Biochemist: The target is extracellular globin from Ridgeia piscesae: MQLFITVLACVLAAANAESSVCCSYGDSRVVMAQWDAVFTASNGGKVTTGYALFSRLFELAPGAKDLFSRVNVGDMRSPQFSAQMVRVMTGLDLALNALADQPLLESLTGHMAAQHAARPGVTVDGFRMMEQSIMEIMPQLIDNFNPDAWSNCLHGVIDGISNGLS

The starting design is an antibody Fv: VH: EVKLVESGGGLVKPGGSLKLSCAASGFDVDWHDLSWVRQTADKRLEWVASIDSDGKATYSGSVKGRFTISRDIARNILYLQMSSLRSEDTAMYYCARQALVLNQFDYWGQGTLVTVSA VL: DVVVTQTPLSLPVSLGDQASISCRSSQSVVDDDGRNLLEWYLQKPGQSPKLLIYKASTRYSGVPDRFSGSGSGTDFTLKISRVEAEDLGVYYCFQSNHSPPTFGGGTKLEIK

Modelled complex:
Amino acid sequence: MQLFITVLACVLAAANAESSVCCSYGDSRVVMAQWDAVFTASNGGKVTTGYALFSRLFELAPGAKDLFSRVNVGDMRSPQFSAQMVRVMTGLDLALNALADQPLLESLTGHMAAQHAARPGVTVDGFRMMEQSIMEIMPQLIDNFNPDAWSNCLHGVIDGISNGLS
Amino acid sequence: EVKLVESGGGLVKPGGSLKLSCAASGFDVDWHDLSWVRQTADKRLEWVASIDSDGKATYSGSVKGRFTISRDIARNILYLQMSSLRSEDTAMYYCARQALVLNQFDYWGQGTLVTVSA
Amino acid sequence: DVVVTQTPLSLPVSLGDQASISCRSSQSVVDDDGRNLLEWYLQKPGQSPKLLIYKASTRYSGVPDRFSGSGSGTDFTLKISRVEAEDLGVYYCFQSNHSPPTFGGGTKLEIK
Repeated sequence: MQLFITVLACVLAAANAESSVCCSYGDSRVVMAQWDAVFTASNGGKVTTGYALFSRLFELAPGAKDLFSRVNVGDMRSPQFSAQMVRVMTGLDLALNALADQPLLESLTGHMAAQHAARPGVTVDGFRMMEQSIMEIMPQLIDNFNPDAWSNCLHGVIDGISNGLS
Repeated sequence: EVKLVESGGGLVKPGGSLKLSCAASGFDVDWHDLSWVRQTADKRLEWVASIDSDGKATYSGSVKGRFTISRDIARNILYLQMSSLRSEDTAMYYCARQALVLNQFDYWGQGTLVTVSA
Repeated sequence: DVVVTQTPLSLPVSLGDQASISCRSSQSVVDDDGRNLLEWYLQKPGQSPKLLIYKASTRYSGVPDRFSGSGSGTDFTLKISRVEAEDLGVYYCFQSNHSPPTFGGGTKLEIK
């Protein structure tokens, strides 16, 4: 069971050939610690970080705005869109805190993948653009950001969540 | 694609006025802090003015009282109204966008040339 | 105003050489959170400036890893490990910790 889950995570990372193959235990601990500092920041850190992530996502993939029309994406300072940003940040927090627990990570990303597979317009390219947004924003927020650890671990999470999309 | 396009430069006599425009696309001008930065013939760069996402303006000492930064959110345009122009205001004027977190200039326009000459 | 001094003013190199540019601020650029608010920009001939490095040492997206920034407080360095033809132009450091924010005078990287 653990060997199969570990092999699956490596296979997903290897399918992208352009980055490191696996999220090591050491990498996972670095990402979890650096993320915790961002996610638990006071003064509305979840909303502020979500705002930066979504703003950059929409620059990279303008069509992605259409997926958020029901939450008032036309006014990203609105309470409706702020709540959506917190929901996404909380989902990312759940996935990143499971990095060192492969059965839990597989369960979480599998459920997220099933939820997204049911939504029209959600694509692998959209999740790749969210991955790029995260990799561009986190270095601005994190002292001594570790790009290799984040790339190794985040890619696998995003691949897991986008599994089964077109 | 994020893009900034300046216009409105030209030749003007000392004491004259010009209004520069910066058409923004790919983002909304009220989401980011925005700046005007100028480059003189000797290639030196000087920050001129900024407007924050709430519309609050700040100015360099060399232009305060003579220049006004403003924006039109509906048209997505940043402006620089220049008055009482001097020969030392001769420069290439760039519109620059500031990043959301640390305010670095992540996108620049191509510039518009202002020449102040008798 | 905070004076930002760059050295050298001109840096002739051969392709493949290492290049090093110095930036000194007359006051510390460290903000209340301990971050060095110092940036490096490259202006290639005929182009507008483009961001290379922010927070003294963080590469902007798409910037090759042959560029590295270092330093803290008042003294900063940009290094290019192997100069390529596309790296030629004028490099500026910029501090934004003190108002007004100020640029260095520029360093022209050019072929010998």

All structures and binding outcomes here are computed predictions, and none has been measured.

Numbering sequentially along each chain, what does VH G26→L + VH Y107→P do?

Structural biologist: The predicted effect is strongly negative. G26, in CDR-H1, only grazes target E59, while Y107, in CDR-H3, hydrogen-bonds to target R56. The edited antibody cannot be placed reliably on the target. Proline cannot make that bond and restricts the backbone, but losing a flexible glycine could also matter.

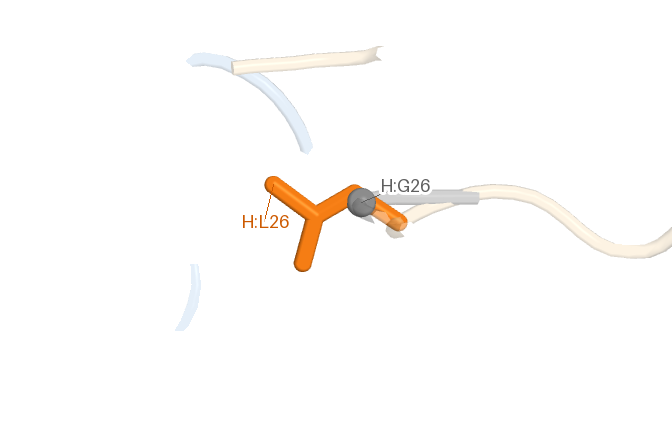
VH G26→L, with no target residue near enough to draw; close-ups show the old side chain in gray, the new in orange and target residues in blue. Here and below, any dashes link polar atoms that lie close in one sampled model; the text follows the consensus of the predictions, so the two can differ.

Biochemist: What about VH S53→Y + VL T58→S?

Structural biologist: This candidate is heavily disfavored by the calculation. VH S53, in CDR-H2, brushes target R77, and VL T58, in CDR-L2, brushes target P139. Afterward there is no dependable binding arrangement. Such faint original contacts explain neither the size of the loss nor which edit causes it.

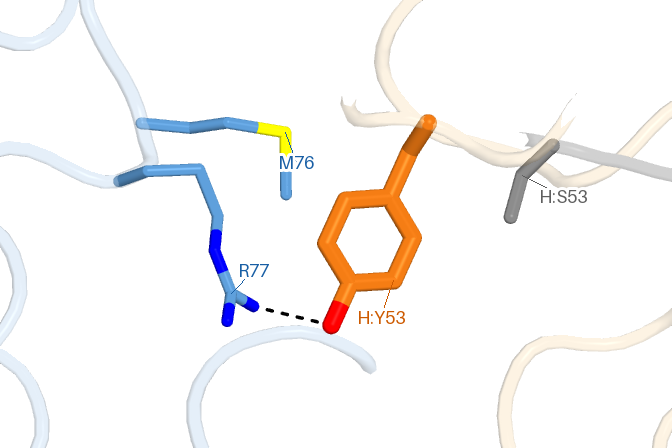
VH S53→Y with target M76 and R77.

Biochemist: And VH L102→N, in CDR-H3?

Structural biologist: Predicted affinity is about the same. Leucine rests against target Q140, whereas the polar asparagine hardly reaches it, and VL K55 loses its hydrogen bond to the backbone of target I142. Neither contact seems essential, but the starting design remains the running best.

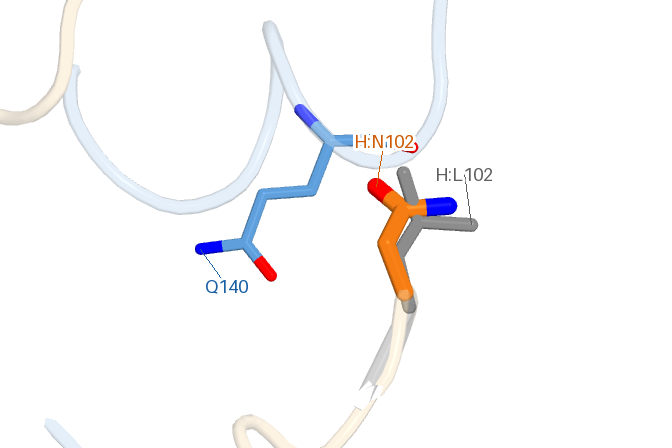
VH L102→N with target Q140.

Biochemist: How does VH R97→F fare, at the base of that loop?

Structural biologist: It is predicted to bind much more weakly. Arginine forms a salt bridge with target E59, though it also lies near the like charge of target R56. With phenylalanine, no convincing complex emerges. I infer that pairing with E59 is worth more than relief from the repulsion.

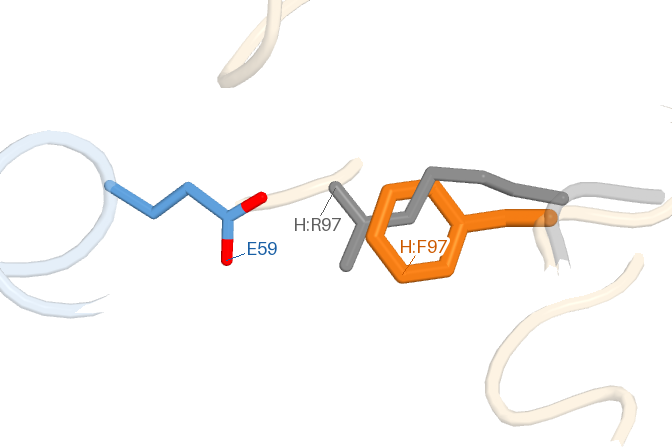
VH R97→F with target E59.

Biochemist: What happens with VL Y54→F, in the framework?

Structural biologist: The predicted effect is neutral. Tyrosine lies against target Q140, and phenylalanine lies against both Q140 and P139. The ring appears to do the work, with little need for the hydroxyl. The edit is not kept.

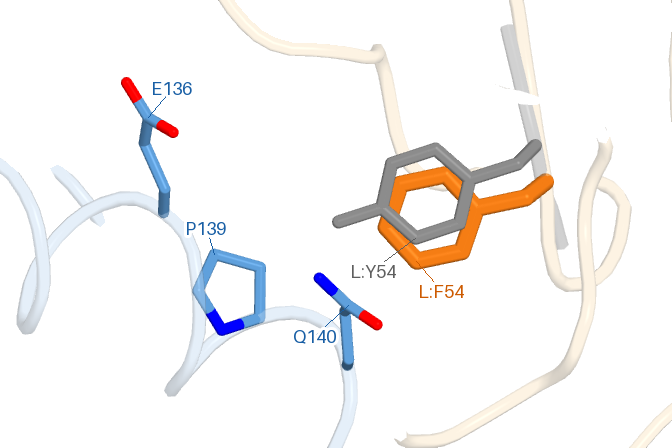
VL Y54→F with target E136, P139 and Q140.

Biochemist: What about VH S53→R + VL S61→A?

Structural biologist: The modelled interface is about as good as before, so neither is adopted. VH R53 skims target R77, just as serine does, so a long side chain can fit there. In CDR-L2, alanine stays against target E136 but gives up serine's hydrogen bond to it. VH F27 also gains contact with target E59. The lost bond looks dispensable, unless the other changes offset it.

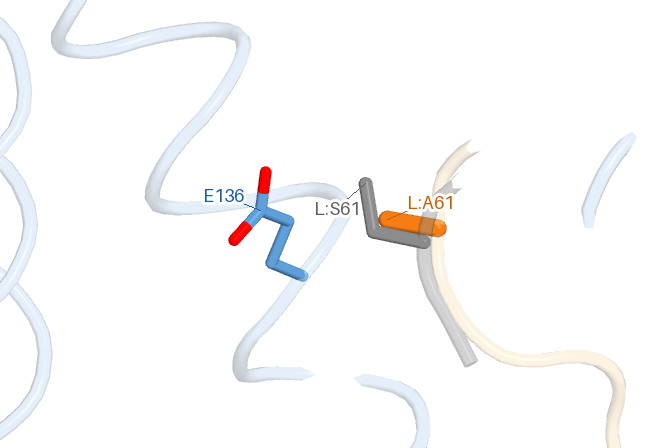
VL S61→A with target E136.

Biochemist: And VH Y107→D?

Structural biologist: Predicted affinity is far lower. Tyrosine hydrogen-bonds to target R56, and although aspartate might seem a natural partner for arginine, the candidate has no trustworthy placement. Tyrosine's reach or its ring probably matters, and a complementary charge is no substitute.

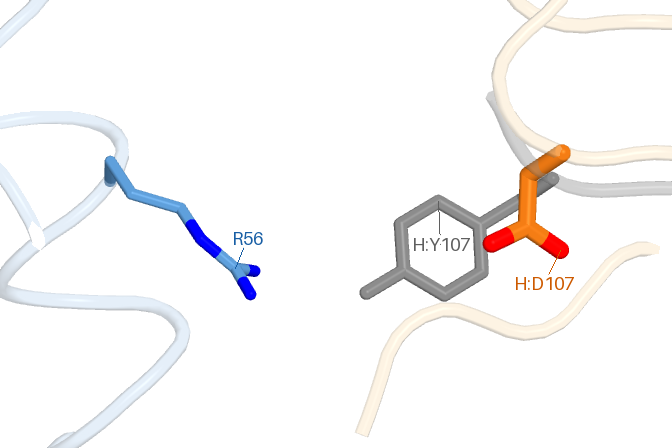
VH Y107→D with target R56.

Biochemist: What does VL Y54→F + VL T58→D give?

Structural biologist: The modelled interface deteriorates. F54 again spreads from target Q140 onto P139. D58 keeps threonine's light touch on P139 and adds one on target I142. Since Y54→F is neutral alone, aspartate is the likely cause, perhaps because a charge sits poorly beside those nonpolar residues.

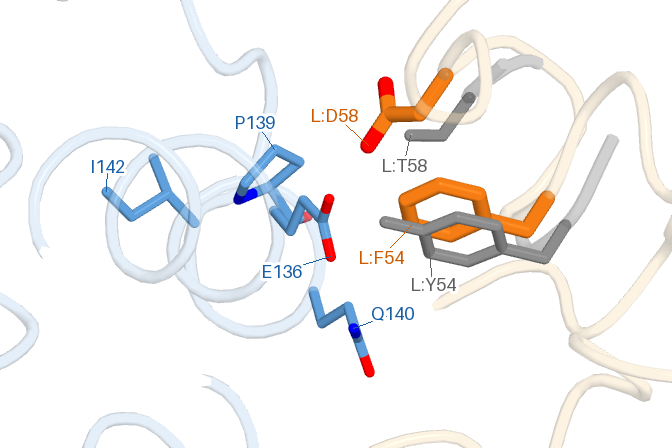
VL Y54→F + VL T58→D with target E136, P139, Q140 and I142.

Biochemist: How about VH V101→I, in CDR-H3?

Structural biologist: This candidate is predicted to bind more tightly. Valine nestles against target Q140 and L141, and isoleucine keeps both while also reaching A52. Its extra carbon plausibly fills a little hydrophobic space between these helical residues. It becomes the running best.

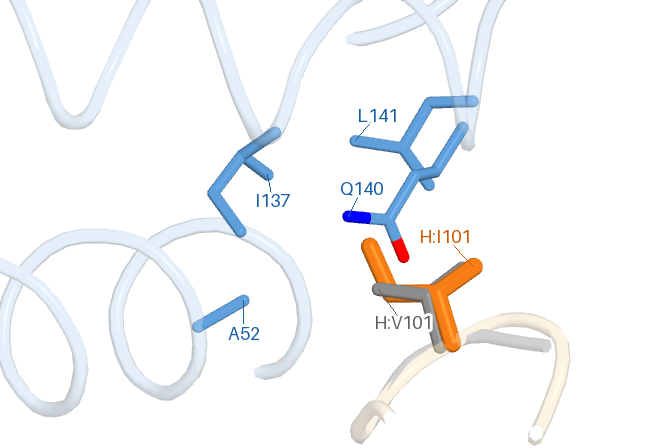
VH V101→I with target A52, I137, Q140 and L141.

Biochemist: And VH W31→M, in CDR-H1?

Structural biologist: The predicted effect is positive, and the edit joins I101 in the running best. Tryptophan contacts target Y51, S55, M76 and R77, with a hydrogen bond to S55. Methionine retains only Y51. Those losses don't explain a gain, though a slimmer, flexible side chain may fit against Y51 more comfortably.

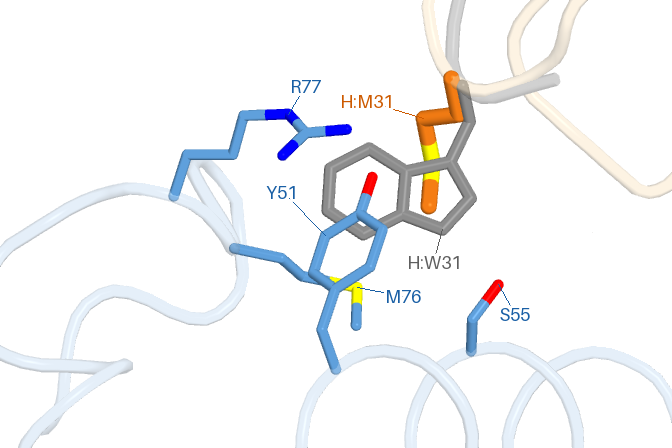
VH W31→M with target Y51, S55, M76 and R77.

Biochemist: What about VH G26→H + VH H32→T, in the same loop?

Structural biologist: The pair is disfavored by the calculation. H26 skims target E59, as glycine does, and also P62. T32 has no consistent contact, whereas the original histidine brushes target S55 and E59. These contacts are all marginal, so altered loop shape may be responsible, and I cannot single out either edit.

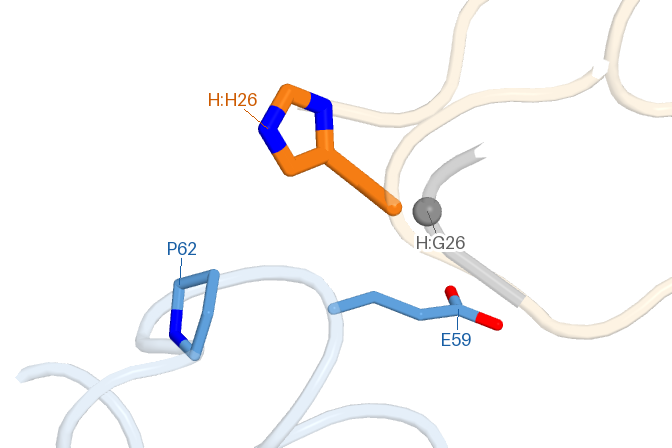
VH G26→H with target E59 and P62.

Biochemist: What does VL T58→V do?

Structural biologist: Predicted affinity is essentially unchanged. Valine has much the same shape as threonine and makes the same glancing contact with target P139, so the hydroxyl seems to contribute little. Threonine stays.

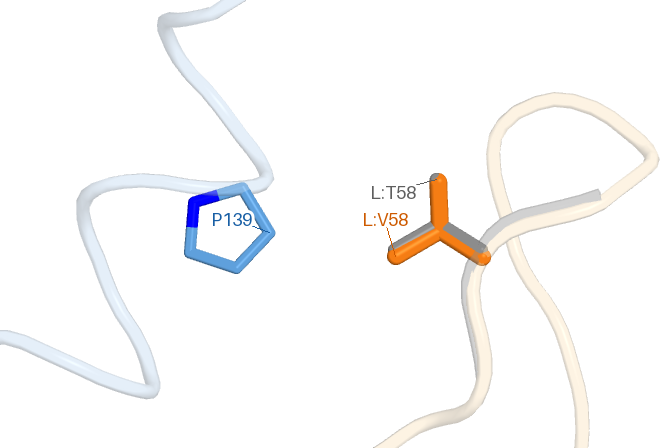
VL T58→V with target P139.

Biochemist: And VL S96→T, in CDR-L3?

Structural biologist: The calculation has no real preference. Neither residue makes lasting contact with the target, so the added methyl group presumably has nothing there to engage. The running best stands.

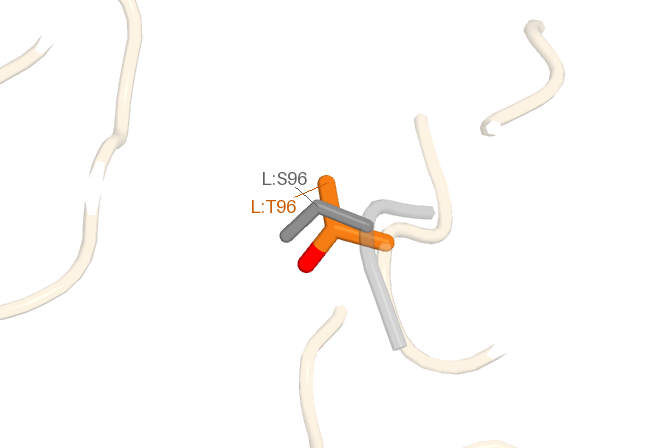
VL S96→T, with no target residue near enough to draw.

Biochemist: How does VH N103→P + VH Q104→M fare, in CDR-H3?

Structural biologist: The modelled interface improves, and both edits enter the running best. Position 103 has no stable target contact before or after. At 104, glutamine only grazes target Q140, while methionine settles against it. VH R97 also no longer sits close to the like charge of target R56. Closer packing, a stiffer loop and less repulsion could each help, but the two edits' contributions cannot be separated.

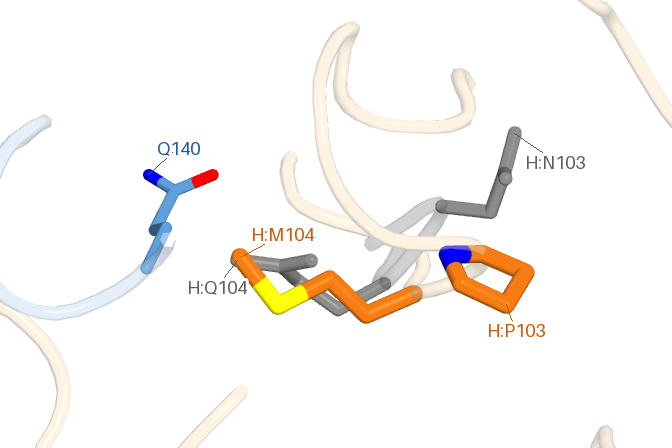
VH N103→P + VH Q104→M with target Q140.

Biochemist: What about VH Y107→K + VL Y54→N?

Structural biologist: Predicted affinity is lower. VH K107 loses tyrosine's hydrogen bond to target R56 and finds no regular partner. VL N54 only skims target P139 and Q140, both of which the ring covers in the running best. VL K55 gains a salt bridge with target D143 and VL T58 moves against P139, but these apparently don't compensate. Either tyrosine's removal could be responsible.

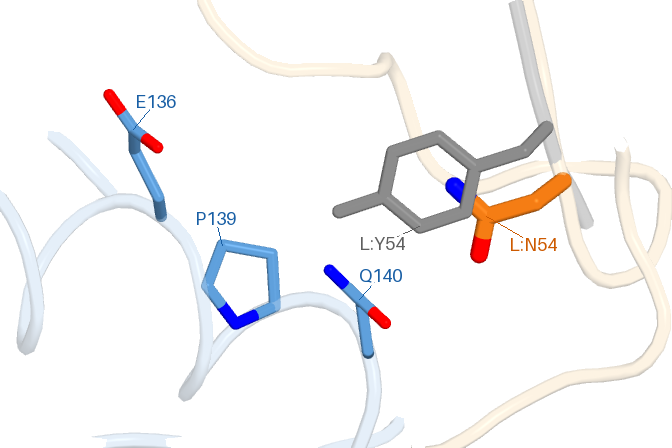
VL Y54→N with target E136, P139 and Q140.

Biochemist: And VH R97→H + VH L100→Y, both in CDR-H3?

Structural biologist: This candidate is predicted to bind far more weakly. H97 trades the salt bridge to target E59 for a hydrogen bond. Y100 keeps leucine's contacts with target Y51 and A52, extends to S55 and E59, and hydrogen-bonds to E59. Elsewhere, VH F27 meets target E59, VH M31 meets target M76 and VH D28 forms a salt bridge with target K65, while VL K55 loses contact with target Q140. Losing the arginine's salt bridge is a plausible cause, consistent with R97→F, although the bulkier tyrosine may contribute.

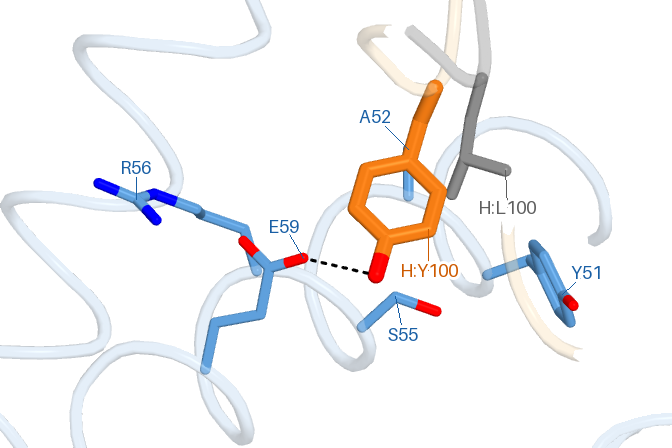
VH L100→Y with target Y51, A52, S55, R56 and E59.

Biochemist: Which design comes out best overall?

Structural biologist: The one carrying VH W31→M + VH V101→I + VH N103→P + VH Q104→M, with VL unchanged. Its predicted affinity is much higher than the starting design's, and its interface is modelled with confidence: VH: EVKLVESGGGLVKPGGSLKLSCAASGFDVDMHDLSWVRQTADKRLEWVASIDSDGKATYSGSVKGRFTISRDIARNILYLQMSSLRSEDTAMYYCARQALILPMFDYWGQGTLVTVSA VL: DVVVTQTPLSLPVSLGDQASISCRSSQSVVDDDGRNLLEWYLQKPGQSPKLLIYKASTRYSGVPDRFSGSGSGTDFTLKISRVEAEDLGVYYCFQSNHSPPTFGGGTKLEIK

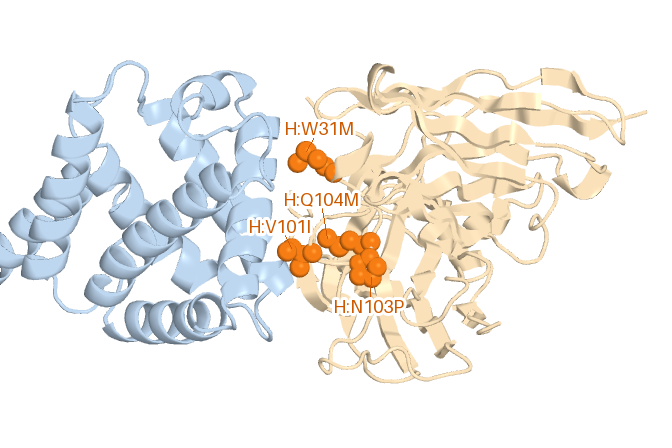
The whole final complex, with the target in pale blue, the binder in pale orange and side chains that differ from the start as orange spheres.

Biochemist: So what does this target want from a binder?

Structural biologist: The predictions favor moderately sized hydrophobic side chains against its helices. VH M31 and L100 cover target Y51, VH L100 and I101 meet target A52, and VH I101 also reaches target L141. VH I101, L102 and M104 gather around target Q140, although 102 tolerates asparagine. An aromatic ring, tyrosine or phenylalanine, suits VL 54 over target P139 and Q140.

They also favor keeping two polar anchors: arginine at VH 97 for target E59, and tyrosine at VH 107 for target R56. VL K55 adds hydrogen bonds to the backbone of target P139 and I142, while VH V2 and VL S61 rest against target E59 and E136, respectively.

The calculation argues against replacing either anchor, and probably against a negative charge at VL 58. Replacing VH G26 and removing the ring at VL 54 are suspect too, though each appears only alongside another edit. Extra contacts alone are a poor guide, since the favored design has a smaller side chain at VH 31 that touches less of the target.